The starting design was a 124-residue nanobody directed at a putative bacterial endonuclease. All structures and outcomes described here were predicted by computation, and none was measured experimentally.

Target sequence: MFYVYILKSEKDGNLYTGYTNNLKRRIEEHNSGKSTSTKLRKPFELIYYEAYKLREDATHREKMLKEHGRSLGGLKRRISKSLKS

Starting design: EVQLVESGGGVVQPGGSLRLSCAASGFTIKDYILYWYRQAAGIERELIASIGINGTTLYVDSVKGRFTISRDNSENTMYLQMNSLRAEDTGLYYCAAEDEWAFPSDDNDDLLYWGQGTLVTVSS

Predicted starting complex, target first:
């Protein structure tokens, strides 16, 4: 399974977004301080994810979200309460 | 062309102060999380401070209380005020910017925009 996911930092309230083939391991890595960019910002809470069987579908979704167009706008509207929580 | 340019480094005595600037061009910093890193000779680059989109600041213990990170979105510039400088603060200081909506993969850790660095030397 391939995942597109959103974490929220409990320290600063800003997000960390990602793409991975192992969501549980990746969250554990961020929360253990193994990533330099997330080390000061841990702990993180998972607030949203999408799961895809095929890598190509996940990378297509990632690309559409990265472009900051209709796909990202639609996602933000659908999970607006989770983004603010 | 996306660019981050640090300035304000120099030679200063212990106990002195410096203010570093990081000017961005080619993008608007207001939607970015901003960082200061430093690198002493023979050591890996270390994160020392961050400032969020909402203005929340975080520091490593070694600089907390002495350094202040700030951002001025209208000038598209980030700052690091460094007070009570010590010899161990000597190094090359880099700014970095991160889009929280970048969706990096596990194998892609080059999603930060980086400056070229400004040298800070604390010597008596």
């Amino acid at each position: 399974m391939f995942y597109v996911y959103i974490l929220k930092s409990e320290k600063d309230g800003n997000l960390y977004t990602g793409y991975t083939n192992n969501l549980k391991r990746r969250i554990e890595e961020h929360n253990s301080g193994k990533s330099t960019s997330t080390k000061l910002r841990k702990p993180f809470e998972l607030i949203y994810y999408e799961a895809y069987k095929l890598r190509e579908d996940a990378t297509h979704r990632e690309k559409m979200l990265k472009e900051h167009g209709r796909s990202l706008g639609g996602l933000k509207r659908r999970i607006s309460k989770s983004l603010k929580s | 062309e996306v660019q981050l340019v640090e300035s304000g480094g120099g030679v200063v005595q212990p106990g002195g102060s410096l203010r570093l600037s990081c000017a961005a061009s080619g993008f608007t910093i207001k939607d970015y999380i901003l960082y200061w890193y430093r690198q002493a000779a023979g050591i890996e680059r270390e994160l020392i401070a961050s400032i969020g989109i909402n203005g929340t600041t975080l520091y490593v213990d070694s600089v907390k209380g002495r350094f202040t990170i700030s951002r001025d979105n209208s000038e598209n510039t980030m700052y690091l005020q460094m007070n009570s400088l010590r010899a161990e603060d000597t190094g090359l200081y880099y700014c970095a910017a991160e889009d929280e909506w970048a969706f990096p993969s596990d194998d892609n850790d080059d999603l930060l925009y980086w400056g070229q660095g400004t040298l800070v030397t604390v010597s008596s």

Residues are numbered sequentially along each chain, not by an antibody scheme. The binder's CDR3 ran along a target strand, hydrogen-bonding to Leu15, Thr17 and Tyr19. From this loop, Trp101 and Phe103 reached largely hydrophobic surfaces, and Asp106 formed salt bridges with target Arg25 and Arg26. CDR2 lay against target Lys11, Asp12 and Asn14, while framework residues covered target Thr36 and Leu40.

## Variant 1: Phe103Ser, Ser105Tyr

The predicted result of Phe103Ser with Ser105Tyr was a setback relative to the starting design. Phe103 had packed against target Val4, Thr17 and Leu65. The small, polar serine hydrogen-bonded to target Thr17 and touched Tyr16 but gave up the hydrophobic partners, a likely cost. Tyr105 met target Tyr19, as Ser105 had.

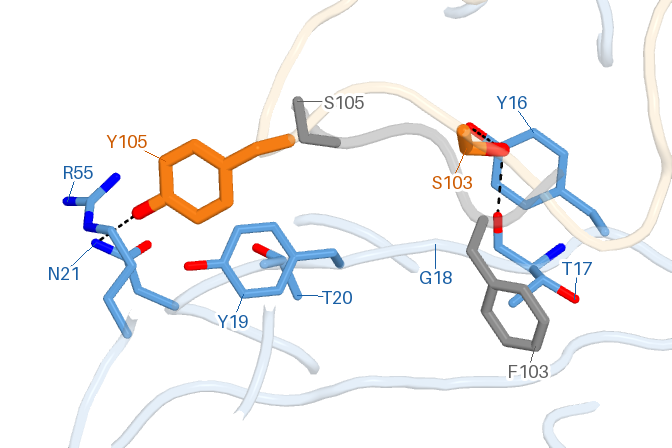
Phe103Ser and Ser105Tyr near target Tyr16, Thr17 and Tyr19, with old side chains gray, new ones orange and target residues blue. Throughout, dashed lines are the polar contacts of just the one model drawn; the text follows the consensus of the predictions, so the two can differ.

## Variant 2: Phe103Ser, Ser105Ile

Applied to the current lead, still the starting design, Phe103Ser and Ser105Ile disfavored predicted binding. Ser103 now hydrogen-bonded to target Glu62, and Ile105 only grazed target Tyr19. The new polar contacts apparently did not repay the lost packing against target Val4 and Leu65.

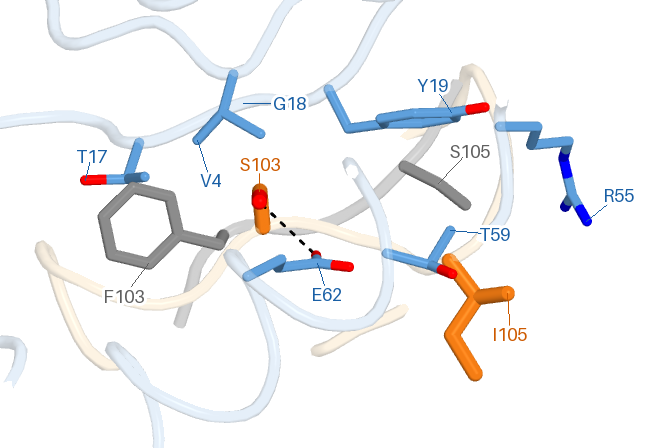
Phe103Ser and Ser105Ile near target Val4, Tyr19 and Glu62.

## Variant 3: Gly52Ser, Thr56Lys, Phe103Leu

The binder with Gly52Ser, Thr56Lys and Phe103Leu was expected to bind about as avidly as the current lead, and was not adopted. Ser52 gained contact with target Asp12, which Lys56 also touched, as Thr56 had. Leu103 lost target Val4 but retained Thr17 and Leu65, suggesting that another hydrophobic side chain could stand in for phenylalanine.

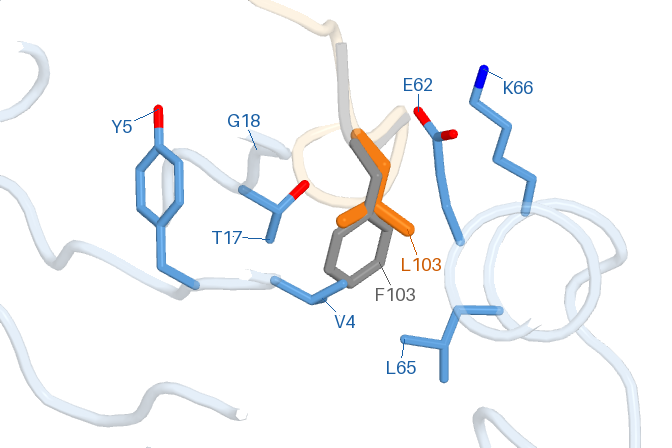
Phe103Leu near target Val4, Thr17 and Leu65.

## Variant 4: Gly52Ser, Glu98Gln

There was reason to expect stronger binding from Gly52Ser with Glu98Gln, and this variant became the current lead. Serine supplied a small side chain against target Asp12, while position 98 shed its charge and still only brushed target Tyr16 and Arg41. In CDR3, Phe103 and Asp107 gained hydrogen bonds to target Lys66 and Thr20, respectively, although Trp101 lost some packing. Neither mutation could be credited alone.

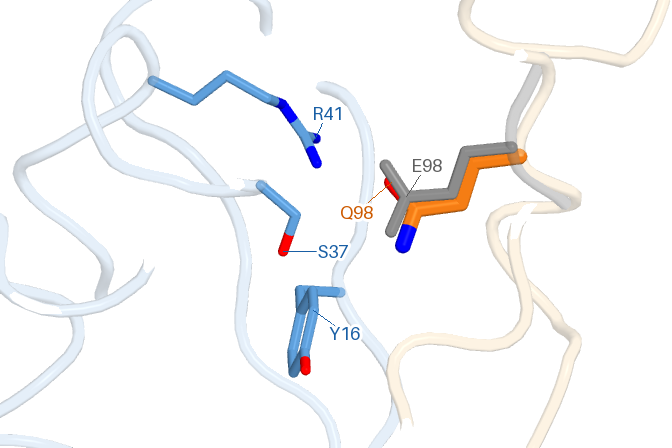
Glu98Gln near target Tyr16, Ser37 and Arg41.

## Variant 5: Ile53Tyr, Thr56Gln

Ile53Tyr with Thr56Gln amounted to a large predicted setback. Ile53 had held target Asn14 through packing and a backbone hydrogen bond, and Thr56 had rested on target Asp12. Their replacements scarcely reached these partners, and Ser52 also lost its contact. The larger side chains may have kept CDR2 from seating closely.

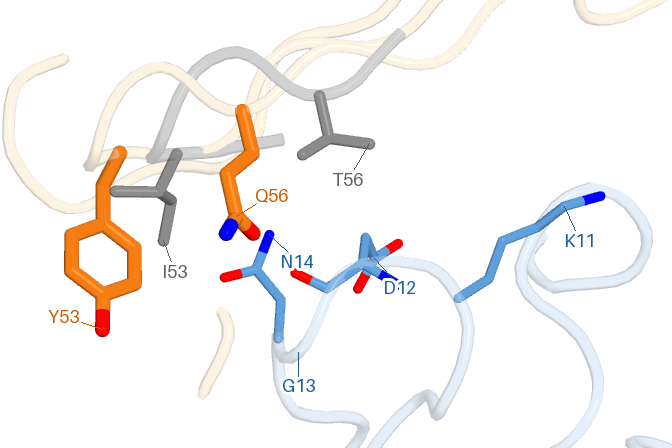
Ile53Tyr and Thr56Gln near target Asp12 and Asn14.

## Variant 6: Ile33Leu, Tyr35Ile

Introduced into the current lead, Ile33Leu and Tyr35Ile strongly disfavored modelled binding. In CDR1, position 33 exchanged target Asn14 for Arg41. Tyr35 had hydrogen-bonded to the backbone of target Ser37, whereas isoleucine, shorter and lacking a hydroxyl, found no stable partner. Either change could have contributed.

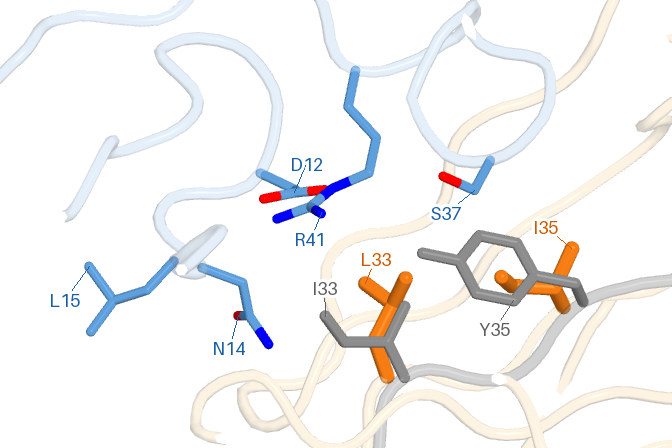
Ile33Leu and Tyr35Ile near target Asn14, Ser37 and Arg41.

## Variant 7: Glu100Gln, Phe103Glu

With Glu100Gln and Phe103Glu, the binder was predicted to bind far less avidly than the current lead, and it could not be placed reliably. Glu100 had hydrogen-bonded to target Asn14, Leu15 and Thr17. Phe103 had covered target Val4, Ile6 and Leu65, where burying a carboxylate would probably be costly.

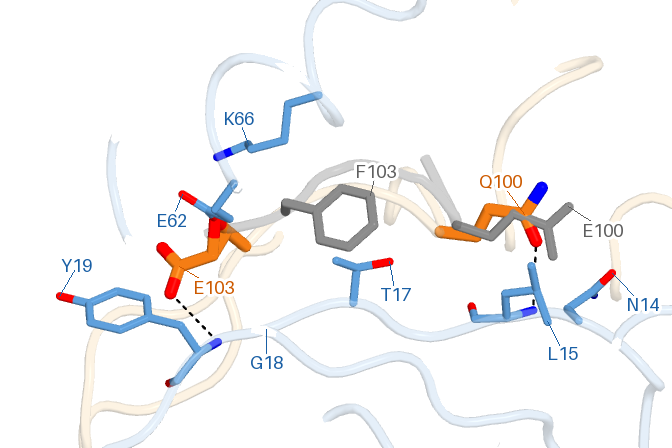
Glu100Gln and Phe103Glu near target Asn14, Leu15 and Thr17.

## Variant 8: Leu58Trp, Tyr59Arg

Leu58Trp and Tyr59Arg were expected to make binding much weaker. Leu58 had spanned target Lys11, Leu40 and Arg41, but tryptophan engaged only target Lys11 and Asp12. Arg59 lost the tyrosine's marginal contact with target Leu40. The binder shifted and Ile53 released target Asn14, consistent with too much bulk at position 58.

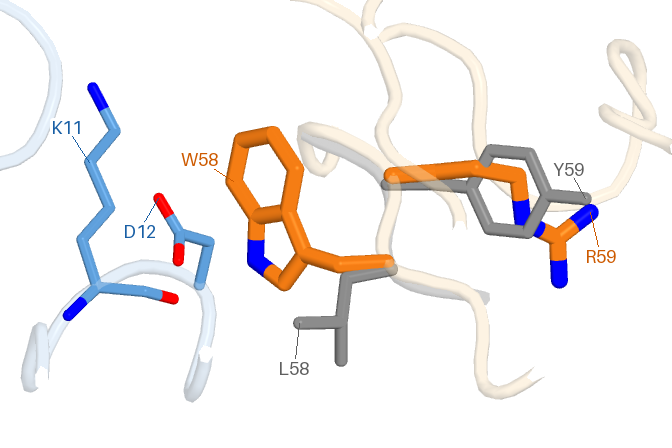
Leu58Trp and Tyr59Arg near target Lys11 and Asp12, with the old binder overlaid on the new pose.

## Variant 9: Ser52Lys, Ile53Arg, Trp101Gln

The computed outcome of Ser52Lys, Ile53Arg and Trp101Gln was a severe setback, with no dependable binding mode. Glutamine removed the ring that had contacted target Ile6, Leu15, Leu72, Lys76 and Leu83. Long cationic side chains also replaced the compact ones facing target Asp12 and Asn14, so the cause could not be isolated.

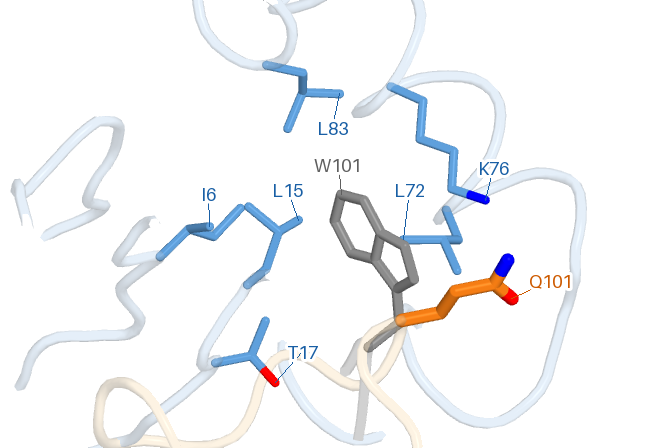
Trp101Gln, overlaid on the earlier pose, near target Ile6, Leu15, Leu72 and Leu83.

## Variant 10: Leu58His, Glu100Phe

Applied to the current lead, Leu58His and Glu100Phe sharply disfavored predicted binding and left the binder's placement uncertain. Histidine was more polar than the leucine beside target Leu40, and phenylalanine could not reproduce the glutamate's side-chain hydrogen bonds to target Asn14 and Leu15. Both were plausible liabilities.

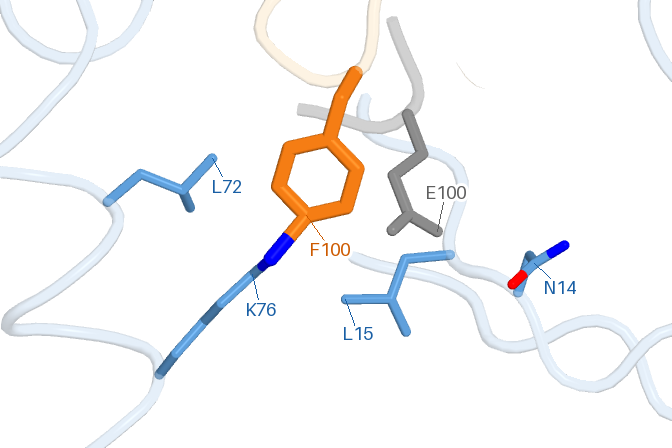
Glu100Phe near target Asn14, Leu15, Leu72 and Lys76.

## Variant 11: Phe103His, Asp107Gly

The binder carrying Phe103His and Asp107Gly was expected to bind less avidly than the current lead. His103 retained target Thr17 but lost Val4, Ile6 and Leu65, suggesting that a polar ring suited this patch poorly. Glycine also removed the hydrogen bond to target Thr20 and the salt bridges to target Arg25 and Arg26 that Asp107 made in the lead.

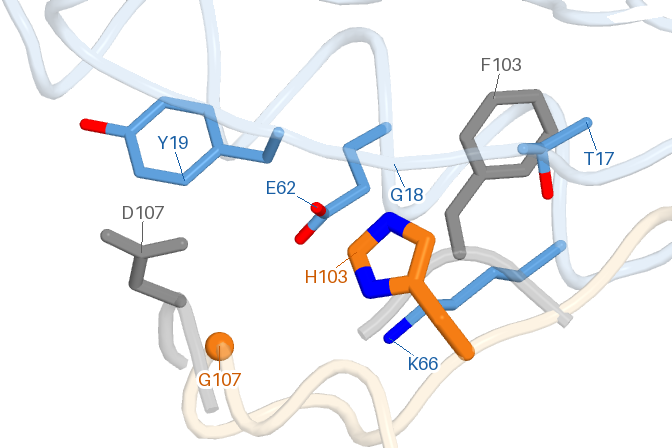
Phe103His and Asp107Gly with target Thr17, Tyr19 and Lys66, the old binder overlaid on the new pose.

## Variant 12: Glu100Arg, Trp101Tyr, Ser105Gly

There were grounds to expect much weaker binding from Glu100Arg, Trp101Tyr and Ser105Gly. No reliable pose emerged to explain the result. Charge reversal beside target Leu15, a smaller ring at the hydrophobic patch and added loop flexibility from glycine could each have unsettled CDR3.

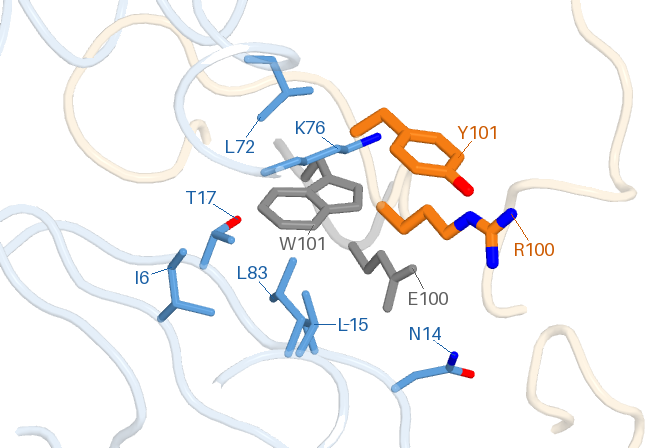
Glu100Arg and Trp101Tyr, overlaid on the earlier pose, near target Asn14, Leu15 and Leu72.

## Variant 13: Thr56Lys, Trp101Phe

Thr56Lys with Trp101Phe was a predicted setback. Lys56 preserved contact with target Asp12. Phe101 kept target Leu15, Leu72 and Lys76 but no longer reached Ile6 or Leu83. Because Thr56Lys had appeared in a neutral variant, the smaller ring was the likelier cause.

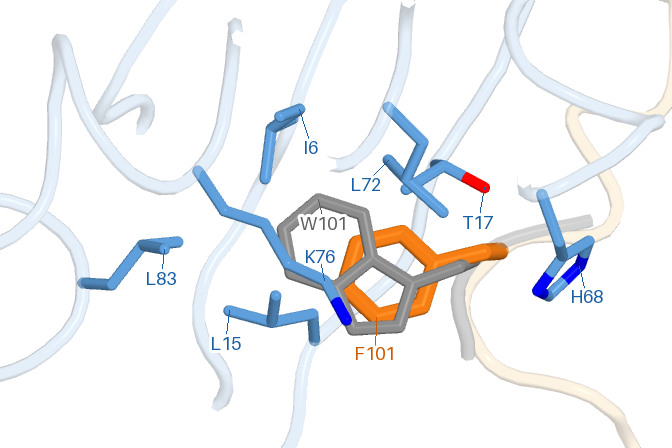
Trp101Phe near target Ile6, Leu15, Leu72 and Leu83.

## Variant 14: Ser52Gly, Ile53Thr, Leu58Tyr

In the current lead, Ser52Gly, Ile53Thr and Leu58Tyr disfavored computed binding. Position 52 lost target Asp12, position 53 lost target Asn14, and Tyr58 touched target Lys11 and Asp12 while leaving Leu40 and Arg41. As with Trp58, the binder shifted, again suggesting a poor fit for large aromatics there.

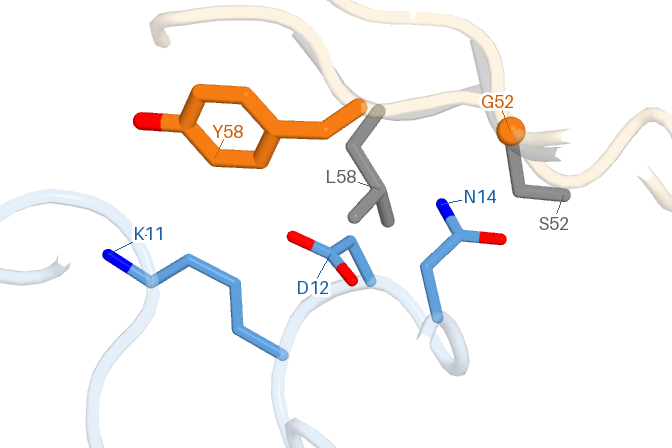
Leu58Tyr and Ser52Gly near target Lys11, Asp12 and Asn14, with the old binder overlaid on the new pose.

## Variant 15: Asp31Asn, Leu111Glu

The binder with Asp31Asn and Leu111Glu was predicted to bind about as avidly as the current lead, which was retained. Position 31 made no lasting target contact in either form. Glu111 formed a salt bridge with target Lys66, which leucine had only grazed, but the backbone of Phe103 lost its hydrogen bond to that lysine. Gains and losses may have cancelled.

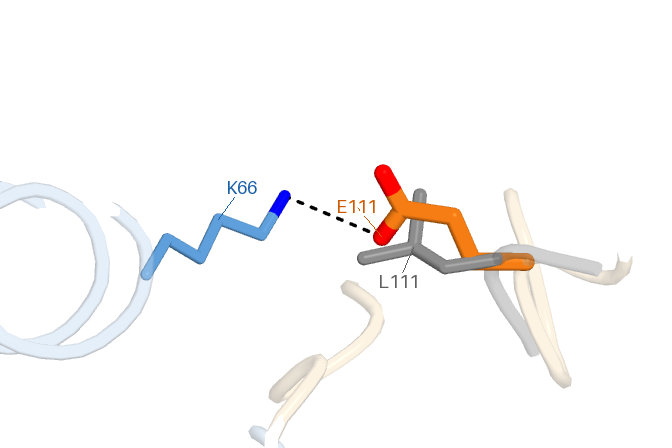
Leu111Glu beside target Lys66.

## Variant 16: Thr56Val, Thr57Pro, Asn108Asp

Thr56Val, Thr57Pro and Asn108Asp were expected to strengthen binding, and all were carried into the current lead. Val56 stayed against target Asp12, and Pro57, without a stable target contact, may have stiffened CDR2. Framework Tyr37 and Leu47 gained packing against target Thr36. Asp108, however, lay near the like charge of target Glu62, so the mutated residues' own contacts did not explain the gain.

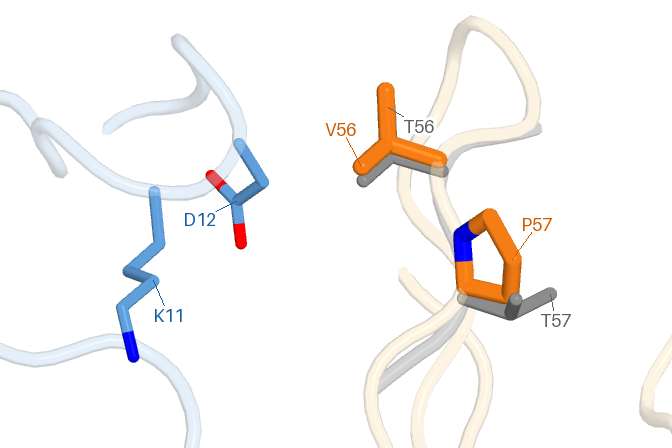
Thr56Val and Thr57Pro near target Lys11 and Asp12.

## Variant 17: Tyr32Phe, Leu111Tyr

The modelled result of Tyr32Phe with Leu111Tyr was a setback. Leu111 had rested on target Ser37 in the current lead, and in this variant tyrosine did not maintain that contact. Position 32 had no stable target contact before or after, so any effect of losing its hydroxyl was probably indirect.

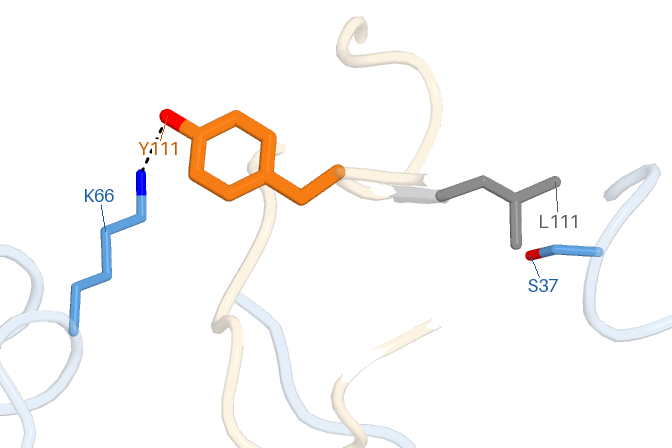
Leu111Tyr near target Ser37 and Lys66.

## Variant 18: Leu111Tyr, Leu112Ala

Applied to the current lead, Leu111Tyr and Leu112Ala favored predicted binding, and both were kept. Here Tyr111 retained the leucine's contact with target Ser37, and binder Asp110 joined it. Neither leucine nor alanine at position 112 held the target. The smaller neighbor may have let the loop accommodate tyrosine, although this variant also differed from the previous one in keeping Tyr32.

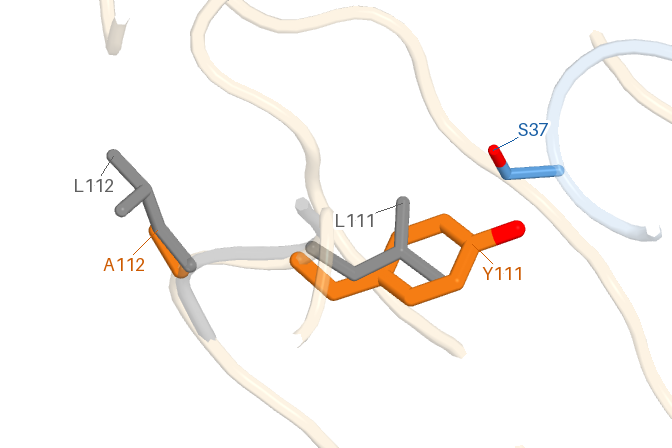
Leu111Tyr and Leu112Ala near target Ser37.

## The final design and the target's preferences

Variant 18 was the best design overall, with a confidently modelled interface and far better predicted binding than the start. It carried Gly52Ser, Thr56Val, Thr57Pro, Glu98Gln, Asn108Asp, Leu111Tyr and Leu112Ala.

Final design: EVQLVESGGGVVQPGGSLRLSCAASGFTIKDYILYWYRQAAGIERELIASISINGVPLYVDSVKGRFTISRDNSENTMYLQMNSLRAEDTGLYYCAAQDEWAFPSDDDDDYAYWGQGTLVTVSS

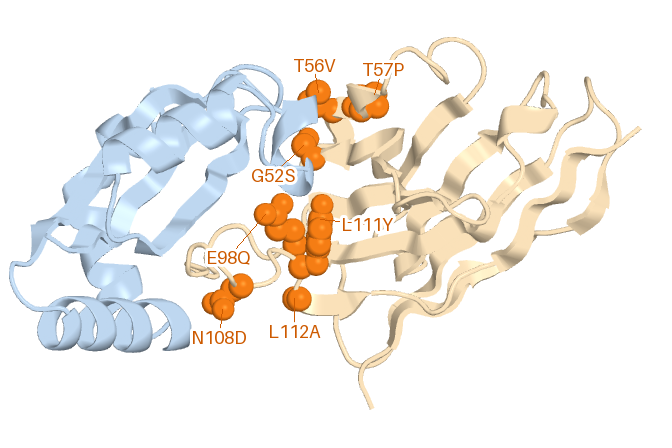
The final complex, with the target pale blue, the binder pale orange and side chains that differ from the start as orange spheres.

The predictions favored preserving CDR3 along the target strand from Leu15 to Thr20. Its core comprised a hydrogen-bonding glutamate at binder position 100, tryptophan at 101 to reach target Ile6 and Leu83, and a hydrophobic residue at 103, with leucine apparently tolerated in place of phenylalanine. An aspartate at 106 or 107 paired with target Arg25 and Arg26.

Around this core, the predictions favored a small serine at 52 against target Asp12, Ile33 and Ile53 against target Asn14, Leu58 against target Leu40, and retention of Tyr35. Gains came from combined mutations at the margins, where the value of Tyr111 depended on context. The changes to avoid, inferred from variants with several mutations, were polar residues at 103, smaller side chains at 101, replacement of Glu100, loss of the acidic side chain facing the target arginines, and bulky residues at 53 or 58.